Engineer: The target is a Roadblock/LAMTOR2 domain-containing protein from Nitrosotalea, and the binder is an antibody Fv.

Target: MEIDPKIRFATIFDMTGQVLFSAHREGVVNLLSPEESQKSLHLAINAWKSRNEVSDKIGKGKYALVEYEKLKRITMPLDSEHILYITTDVEADHGPIIYRALRLKHDALHTPEGMP

Starting binder: VH: QVQLVQSGAEVKKPGASVKVSCKASGYTRKDPQSSWVRQAPGQGIEWMGWIIALFRLKNYAQKVQGRVTMTTDRSTSTAYMDLRSLRSDDTAVYYCARSPNVKNPGGSDARSMDVWGQGTTVTVSS VL: DVVMTQSPLSLPVTLGQPASISCRSSQSLLDQFGNILLNWFQQRPGQSPRRLIYKASNRDSGVPDRFSGSGSGTDFTLKISRVEAEDVGFYYCMQNHHLSYTFGGGTKVEIK

Predicted complex (target, then binder):
């Protein structure tokens, strides 16, 4: 949410679908039903499982972007067990959002545990 | 099976600081949310903040923002809460809590305070 | 912050009779996935809090079935179908829908 004001939702979940962190922009209404949102979450999990099956051949996946007419969705593995799931306004500039998200992921991996 | 054991009681003077520890045993997840609350004598429960150390995410209650630091040491499975510039109204029992250890437990929320420590009494008196 | 308002503040009950505790939030606790992020905690005298109910209506493991939670939106209820002596203590609602969690003021349950 602090990365870009056009982010609608930001969620971190594990590969079982359990939510560990979620934030939303104030006043945003989810365009999907709760059932559709749950289905989309599990589809993202399954898609990343499939992408991981070929990572030995073509390298690990870095992110996926789906651009709809009304919104954008970005998914990114944070580690082997966690996915970052971002929904933005369609007018959002996804390039800087993806770049900053990848930078935050890199910084988290290269900073020793317990540091402020 | 999961147990959270907190450090012992503290007596402090105004202006000092206190650091409370919370060691987990039997906890197997690497992605826990660790939370801290406090309860003044005869009062209700007040949330102080949470940390998800794995992702370097934290959020503190506004009332203690600027005076509190929450950290973890994953090698010892220990969470810490450091409260500075103590005042008499910081006198309370401080509790740590952790998110559920069980993955995919039919609708469980990994942000909830499932397991609680025994509490640490901090007394701030002049 | 989301304000959580509990009523009553004190609830004297007769053993074996039902009890009902109300909690109201200043904002909806419904998330984008349909979860209602409202929790109920029990604190027996001299003990740490214990989670009873999560997601408004789901009992934790080991919680007796005489405890039930209900509600949606901003109005929530914890019910004890038949109060037992061990149910004496304080009960708190808590929301974790917002990043800053908030507790209700608490309800003291005691035997008449």
């Amino acid at each position: 949410m602090e990365i870009d004001p056009k982010i609608r939702f930001a969620t971190i979940f594990d590969m079982t679908g359990q939510v560990l962190f979620s934030a939303h922009r104030e006043g945003v209404v989810n365009l999907l039903s709760p059932e559709e949102s749950q289905k989309s979450l599990h589809l993202a999990i399954n898609a990343w499982k499939s992408r991981n099956e070929v990572s030995d051949k073509i390298g690990k996946g870095k992110y996926a972007l789906v651009e709809y007419e009304k919104l954008k969705r970005i998914t990114m593995p944070l580690d082997s067990e966690h996915i970052l799931y971002i929904t933005t306004d369609v007018e959002a500039d996804h390039g800087p959002i993806i770049y900053r998200a990848l930078r935050l992921k890199h910084d988290a991996l290269h900073t020793p545990e317990g540091m402020p | 099976q999961v147990q959270l054991v907190q450090s012992g009681a503290e007596v402090k003077k105004p202006g000092a600081s206190v650091k409370v520890s919370c060691k987990a045993s039997g906890y197997t997840r690497k992605d826990p949310q660790s939370s801290w609350v406090r309860q003044a004598p005869g009062q209700g429960i007040e949330w102080m903040g949470w940390i998800i150390a794995l992702f370097r995410l934290k959020n503190y209650a506004q009332k203690v923002q600027g005076r509190v630091t929450m950290t973890t040491d994953r090698s010892t499975s220990t969470a810490y809460m450091d409260l500075r510039s103590l005042r008499s109204d910081d006198t309370a029992v401080y509790y740590c809590a952790r998110s559920p250890n069980v993955k995919n437990p039919g609708g469980s929320d990994a942000r909830s305070m499932d397991v609680w420590g025994q509490g640490t009494t901090v007394t701030v008196s002049s | 912050d989301v304000v959580m308002t509990q009523s009553p503040l004190s609830l004297p009950v007769t053993l074996g009779q039902p009890a009902s505790i109300s909690c109201r939030s200043s904002q909806s606790l419904l998330d984008q996935f349909g979860n209602i992020l409202l929790n109920w905690f029990q604190q027996r005298p001299g003990q740490s809090p214990r989670r009873l109910i999560y997601k408004a209506s789901n009992r934790d493991s080991g919680v007796p079935d005489r405890f039930s939670g209900s509600g949606s939106g901003t109005d929530f209820t914890l019910k004890i179908s038949r109060v037992e002596a061990e149910d004496v203590g304080f009960y708190y609602c808590m929301q974790n829908h917002h990043l800053s969690y908030t507790f209700g003021g608490g309800t003291k349950v005691e035997i008449k």

What is the site like?

Analyst: It spans strands, including the L20 to H24 stretch, nearby loops, and helices around S37 and A108. Binder residues carry HC or LC, numbered sequentially along each chain; unprefixed residues are the target's. All structures and binding effects here come from prediction, not laboratory measurement.

Engineer: Consider HC D31L, HC A110G and LC F33Y. Do they raise, lower or preserve binding?

Analyst: They lower it sharply in the prediction, leaving no reliable pose. In the parent, HC D31 and HC A110 rest on L20, while LC F33 nestles among V19, S37, Q38 and L41. An added hydroxyl might crowd that spot, but any of the mutations could be responsible.

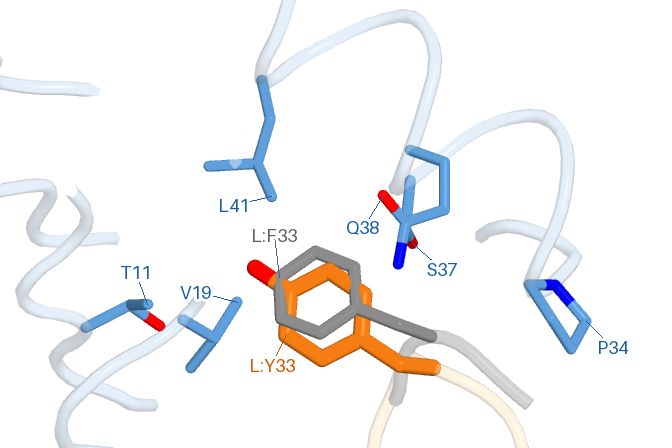
LC F33Y beside V19, S37, Q38 and L41, with the old side chain gray, the new orange and target residues blue. The close-ups each come from a single predicted structure, whose polar contacts are dashed; the text goes by what most predictions agree on, which may be fewer bonds.

Engineer: How does binding shift with HC K58F, HC D109E and LC H98S?

Analyst: Predicted binding hardly shifts, so the parent stays. Only HC D109 reached the target, grazing Q18 and V19, and none of the replacements makes steady contact.

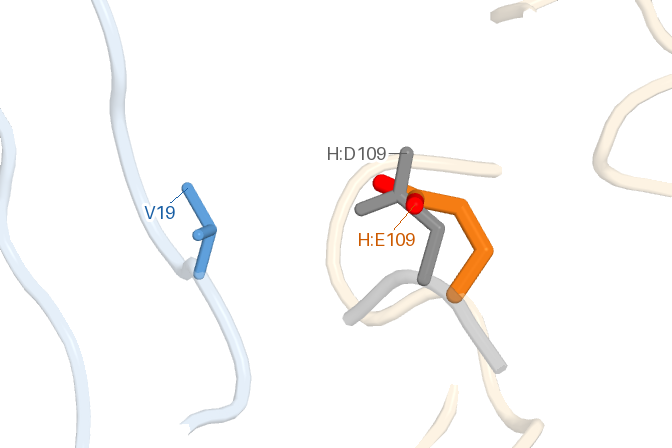
HC D109E near V19.

Engineer: Do HC F55I, HC P105L and HC S108T reduce binding?

Analyst: No, modelled binding holds, and the parent is kept. Isoleucine retains I12 but loses the ring's reach to L78 and H82. HC L54 now leans on H82, perhaps compensating. Both CDR-H3 replacements have little or no contact.

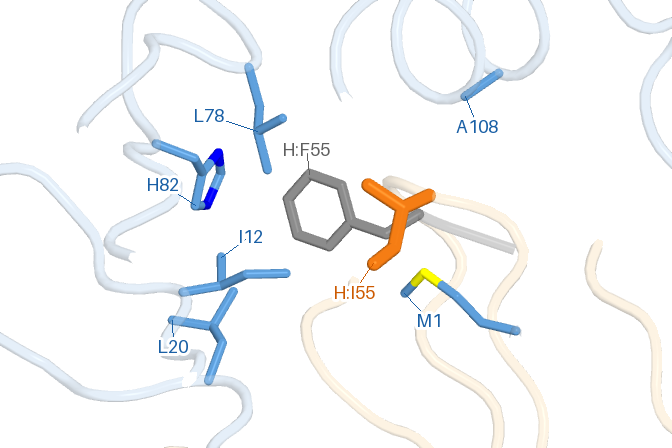
HC F55I with I12, L78 and H82.

Engineer: Which direction does binding move with HC R29H, HC L54I and LC F33G?

Analyst: Steeply downward, with no credible complex predicted. Histidine is poorly suited to replace HC R29's salt bridge with D14, and glycine removes the whole CDR-L1 ring that covered V19 and L41.

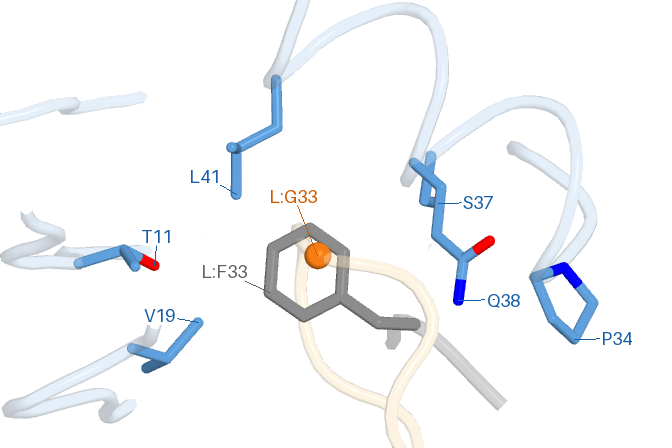
LC F33G with V19, Q38 and L41.

Engineer: How would HC R29Y, HC L57E and LC F33T change the interaction?

Analyst: They would weaken it greatly; no dependable pose is predicted. Tyrosine cannot form the salt bridge, glutamate brings charge where HC L57 met F21, and threonine is probably too small to replace the ring.

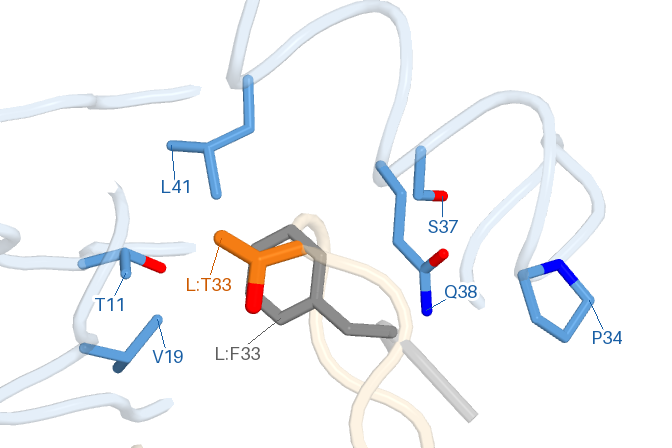
LC F33T with V19, S37 and L41.

Engineer: Do HC K30R, HC D31S and LC D31S impair binding?

Analyst: No, predicted binding improves, making this the parent. HC S31 gives up contact with L20 and H82 but removes a negative charge near D14, plausibly easing repulsion. LC S31 brushes H24, and HC R30 makes no steady contact. Elsewhere, HC I52 gains F21, while HC R29 loses its salt bridge, which therefore looks dispensable.

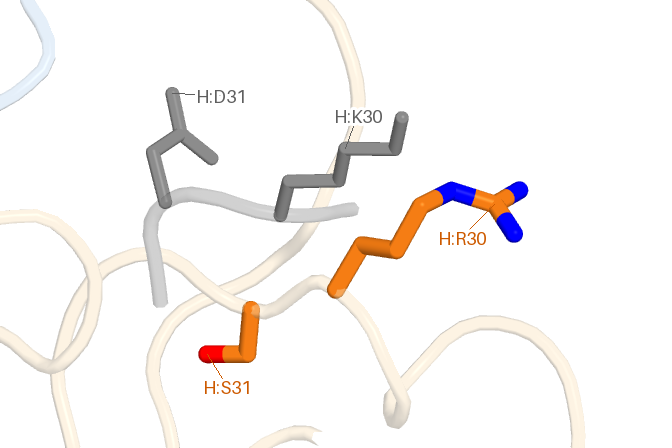
HC D31S and HC K30R, with the old binder laid onto the new pose and no target residue close enough to draw.

Engineer: Consider HC I52K, HC R56H and LC Q32R. What happens to binding?

Analyst: It falls drastically in the prediction, with no trustworthy pose. Lysine puts charge by F21, and histidine may not reach the A108 and T111 backbone as HC R56 did. Arginine may overfill the spot where LC Q32 hydrogen-bonded to T11, H24, N30 and S37.

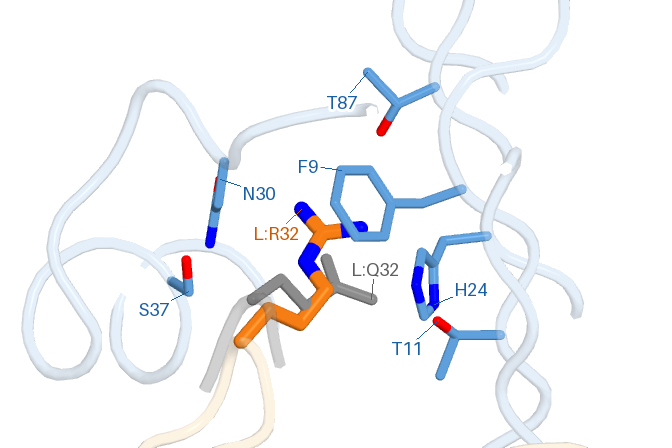
LC Q32R among F9, T11, H24, N30 and S37.

Engineer: Does binding shift with HC D109E, LC Q32E and LC H97Y?

Analyst: It shifts upward in the prediction, and all three carry forward. The longer HC E109 hydrogen-bonds to S22. LC E32 loses T11 and N30 but adds a side-chain hydrogen bond to S37, while the neighbouring CDR-L1 backbone picks up N30. LC Y97 keeps histidine's backbone pairing with H24. The credit cannot be divided.

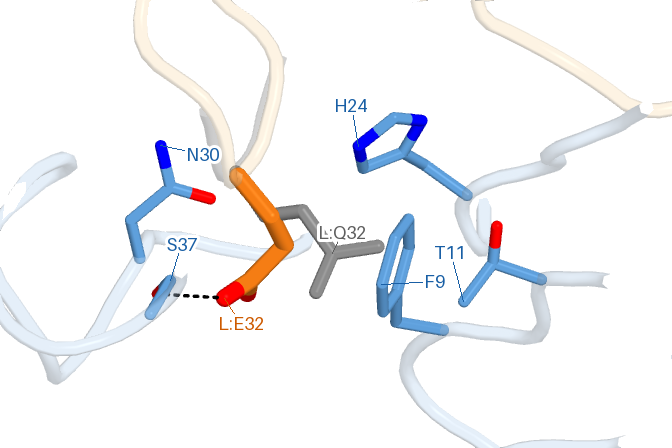
LC Q32E with F9, H24, N30 and S37.

Engineer: Do HC E109Y, HC A110M and LC E32I reduce binding?

Analyst: Yes, modelled binding drops, so the parent stands. The side-chain hydrogen bonds to S22 and S37 disappear, and methionine loses alanine's fit against L20 and F21. New packing by tyrosine on V19 and isoleucine on N30 apparently cannot compensate.

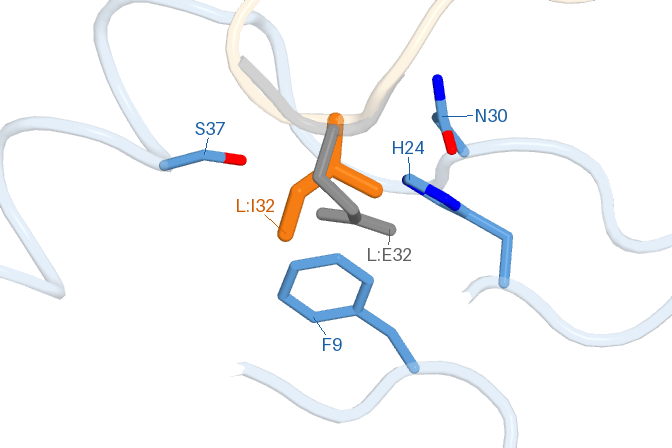
LC E32I with F9, N30 and S37.

Engineer: Which way does binding move with HC A53V, LC E32D and LC Y97F?

Analyst: Downward in the prediction. Aspartate keeps the charge but loses the side-chain bond to S37, suggesting that reach matters. HC V53 loses alanine's contact with E113, while LC F97 preserves the H24 contacts.

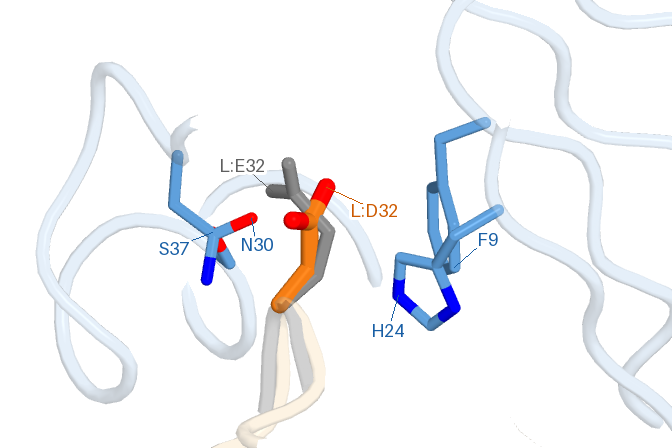
LC E32D with F9, H24 and S37.

Engineer: How would HC A110F, LC S31V and LC H98R change the interaction?

Analyst: They would weaken it severely, with no convincing pose predicted. Phenylalanine may be too large against L20 and F21. Valine could disturb the CDR-L1 backbone bond to N30, and arginine adds positive charge where LC H98 lay against R25 and E26.

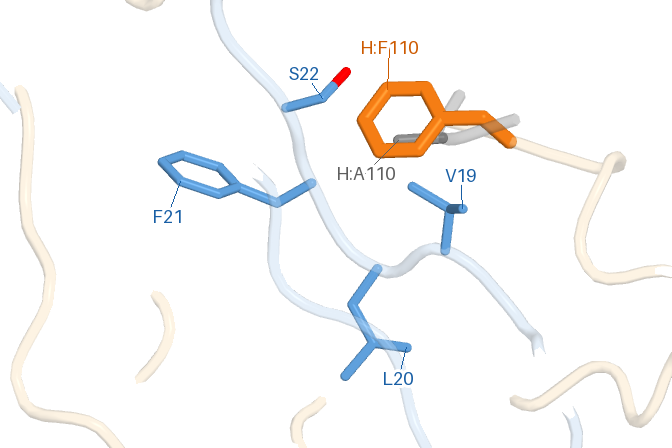
HC A110F beside L20 and F21.

Engineer: Do HC F55D, LC F33G and LC L37M impair binding?

Analyst: Yes, heavily; no reliable complex is predicted. Aspartate faces hydrophobic I12 and L78, a likely mismatch, and glycine strips out a ring that now also contacts F9 and T11. LC L37 only skimmed H24.

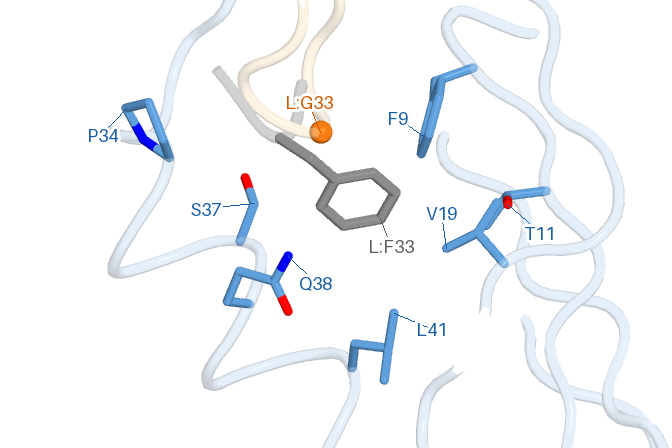
LC F33G laid onto the parent's pose, with F9, T11, V19 and L41.

Engineer: Consider HC R56K, HC V102N and LC L99R. Is binding raised, lowered or preserved?

Analyst: Greatly lowered in the prediction, with no settled pose. Lysine lacks arginine's flat tip for lying against A108 and T111, and LC R99 brings charge to leucine's contact with M1 and A23. HC V102 bonded to Q18 through its backbone, so the contacts say little about asparagine.

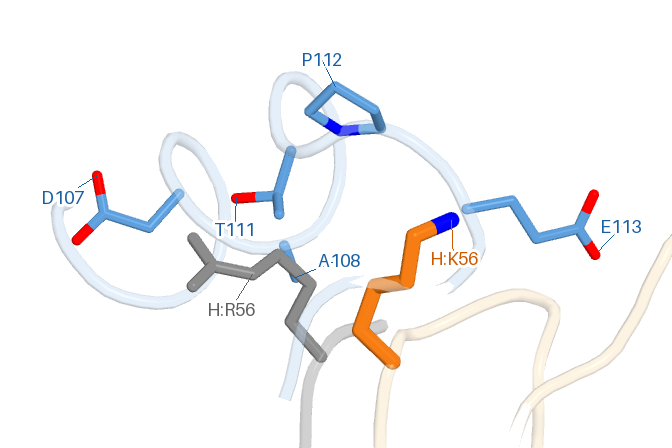
HC R56K near A108 and T111.

Engineer: How does binding shift with LC S31K, LC G34D and LC Y97W?

Analyst: Far downward, with no credible pose predicted. These positions bonded to N30, skimmed P34 and paired with H24, respectively. Each gains bulk, which might displace the backbone hydrogen bonds.

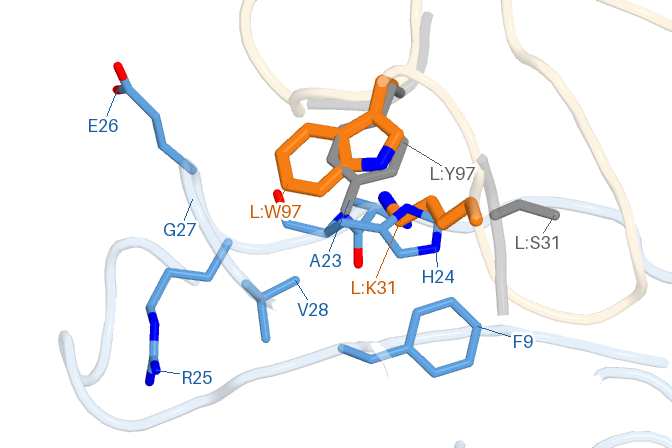
LC Y97W and LC S31K laid onto the parent's pose, with H24, R25 and E26.

Engineer: Do HC S108N and LC H98S reduce binding?

Analyst: No, predicted binding increases, and both are kept. HC N108 only grazes V19 and Q38. LC S98 gives up histidine's packing against R25 and E26, while LC V2 settles against E26 and LC F33's backbone bonds to Q38. Serine may allow a closer fit, though it came with no gain in the earlier, neutral step.

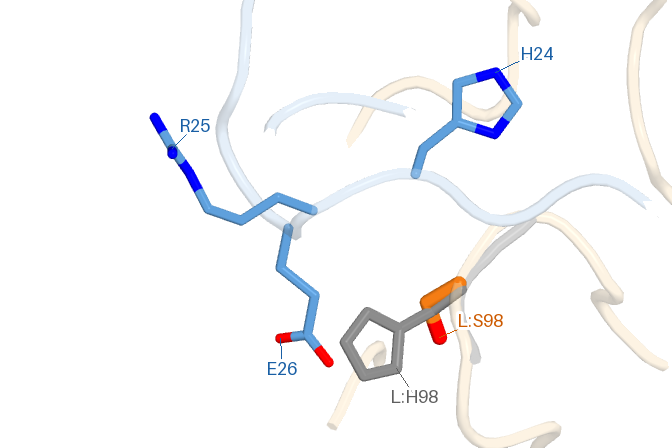
LC H98S with H24, R25 and E26.

Engineer: Which design is best overall?

Analyst: This one, predicted to bind far better than the start, with a confident interface. It carries HC K30R, D31S, S108N and D109E, plus LC D31S, Q32E, H97Y and H98S.

Final binder: VH: QVQLVQSGAEVKKPGASVKVSCKASGYTRRSPQSSWVRQAPGQGIEWMGWIIALFRLKNYAQKVQGRVTMTTDRSTSTAYMDLRSLRSDDTAVYYCARSPNVKNPGGNEARSMDVWGQGTTVTVSS VL: DVVMTQSPLSLPVTLGQPASISCRSSQSLLSEFGNILLNWFQQRPGQSPRRLIYKASNRDSGVPDRFSGSGSGTDFTLKISRVEAEDVGFYYCMQNYSLSYTFGGGTKVEIK

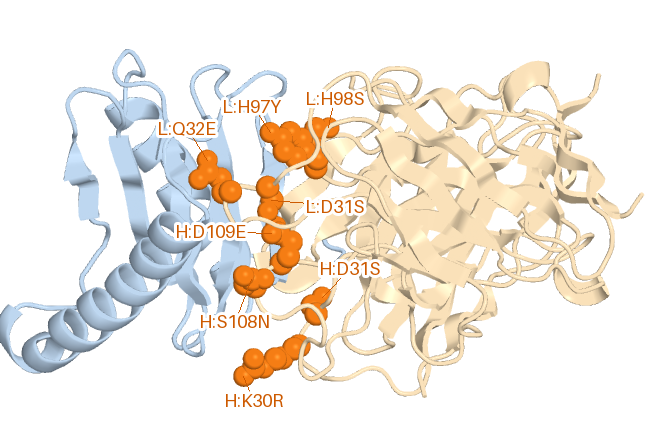
The final complex, target pale blue and binder pale orange, with side chains changed from the start as orange spheres.

Engineer: What does this target want from a binder?

Analyst: The predictions favor hydrophobic packing framed by backbone hydrogen bonds. LC F33 covers the patch around V19 and L41; HC W50, HC I52 and small HC A110 meet F21; and LC L99 rests on I3 and A23. HC F55 covers I12 and L78, though isoleucine seems tolerated. Glutamate at LC 32 reaches S37, tyrosine at LC 97 pairs with H24, and HC R56 holds A108 and T111. Serine suits HC 31, LC 31 and LC 98.

The predictions disfavor replacing LC F33, putting charge on hydrophobic patches or near like charge at D14, and adding bulk at HC 110 or LC 31. Since mutations always came in groups, each preference remains an inference.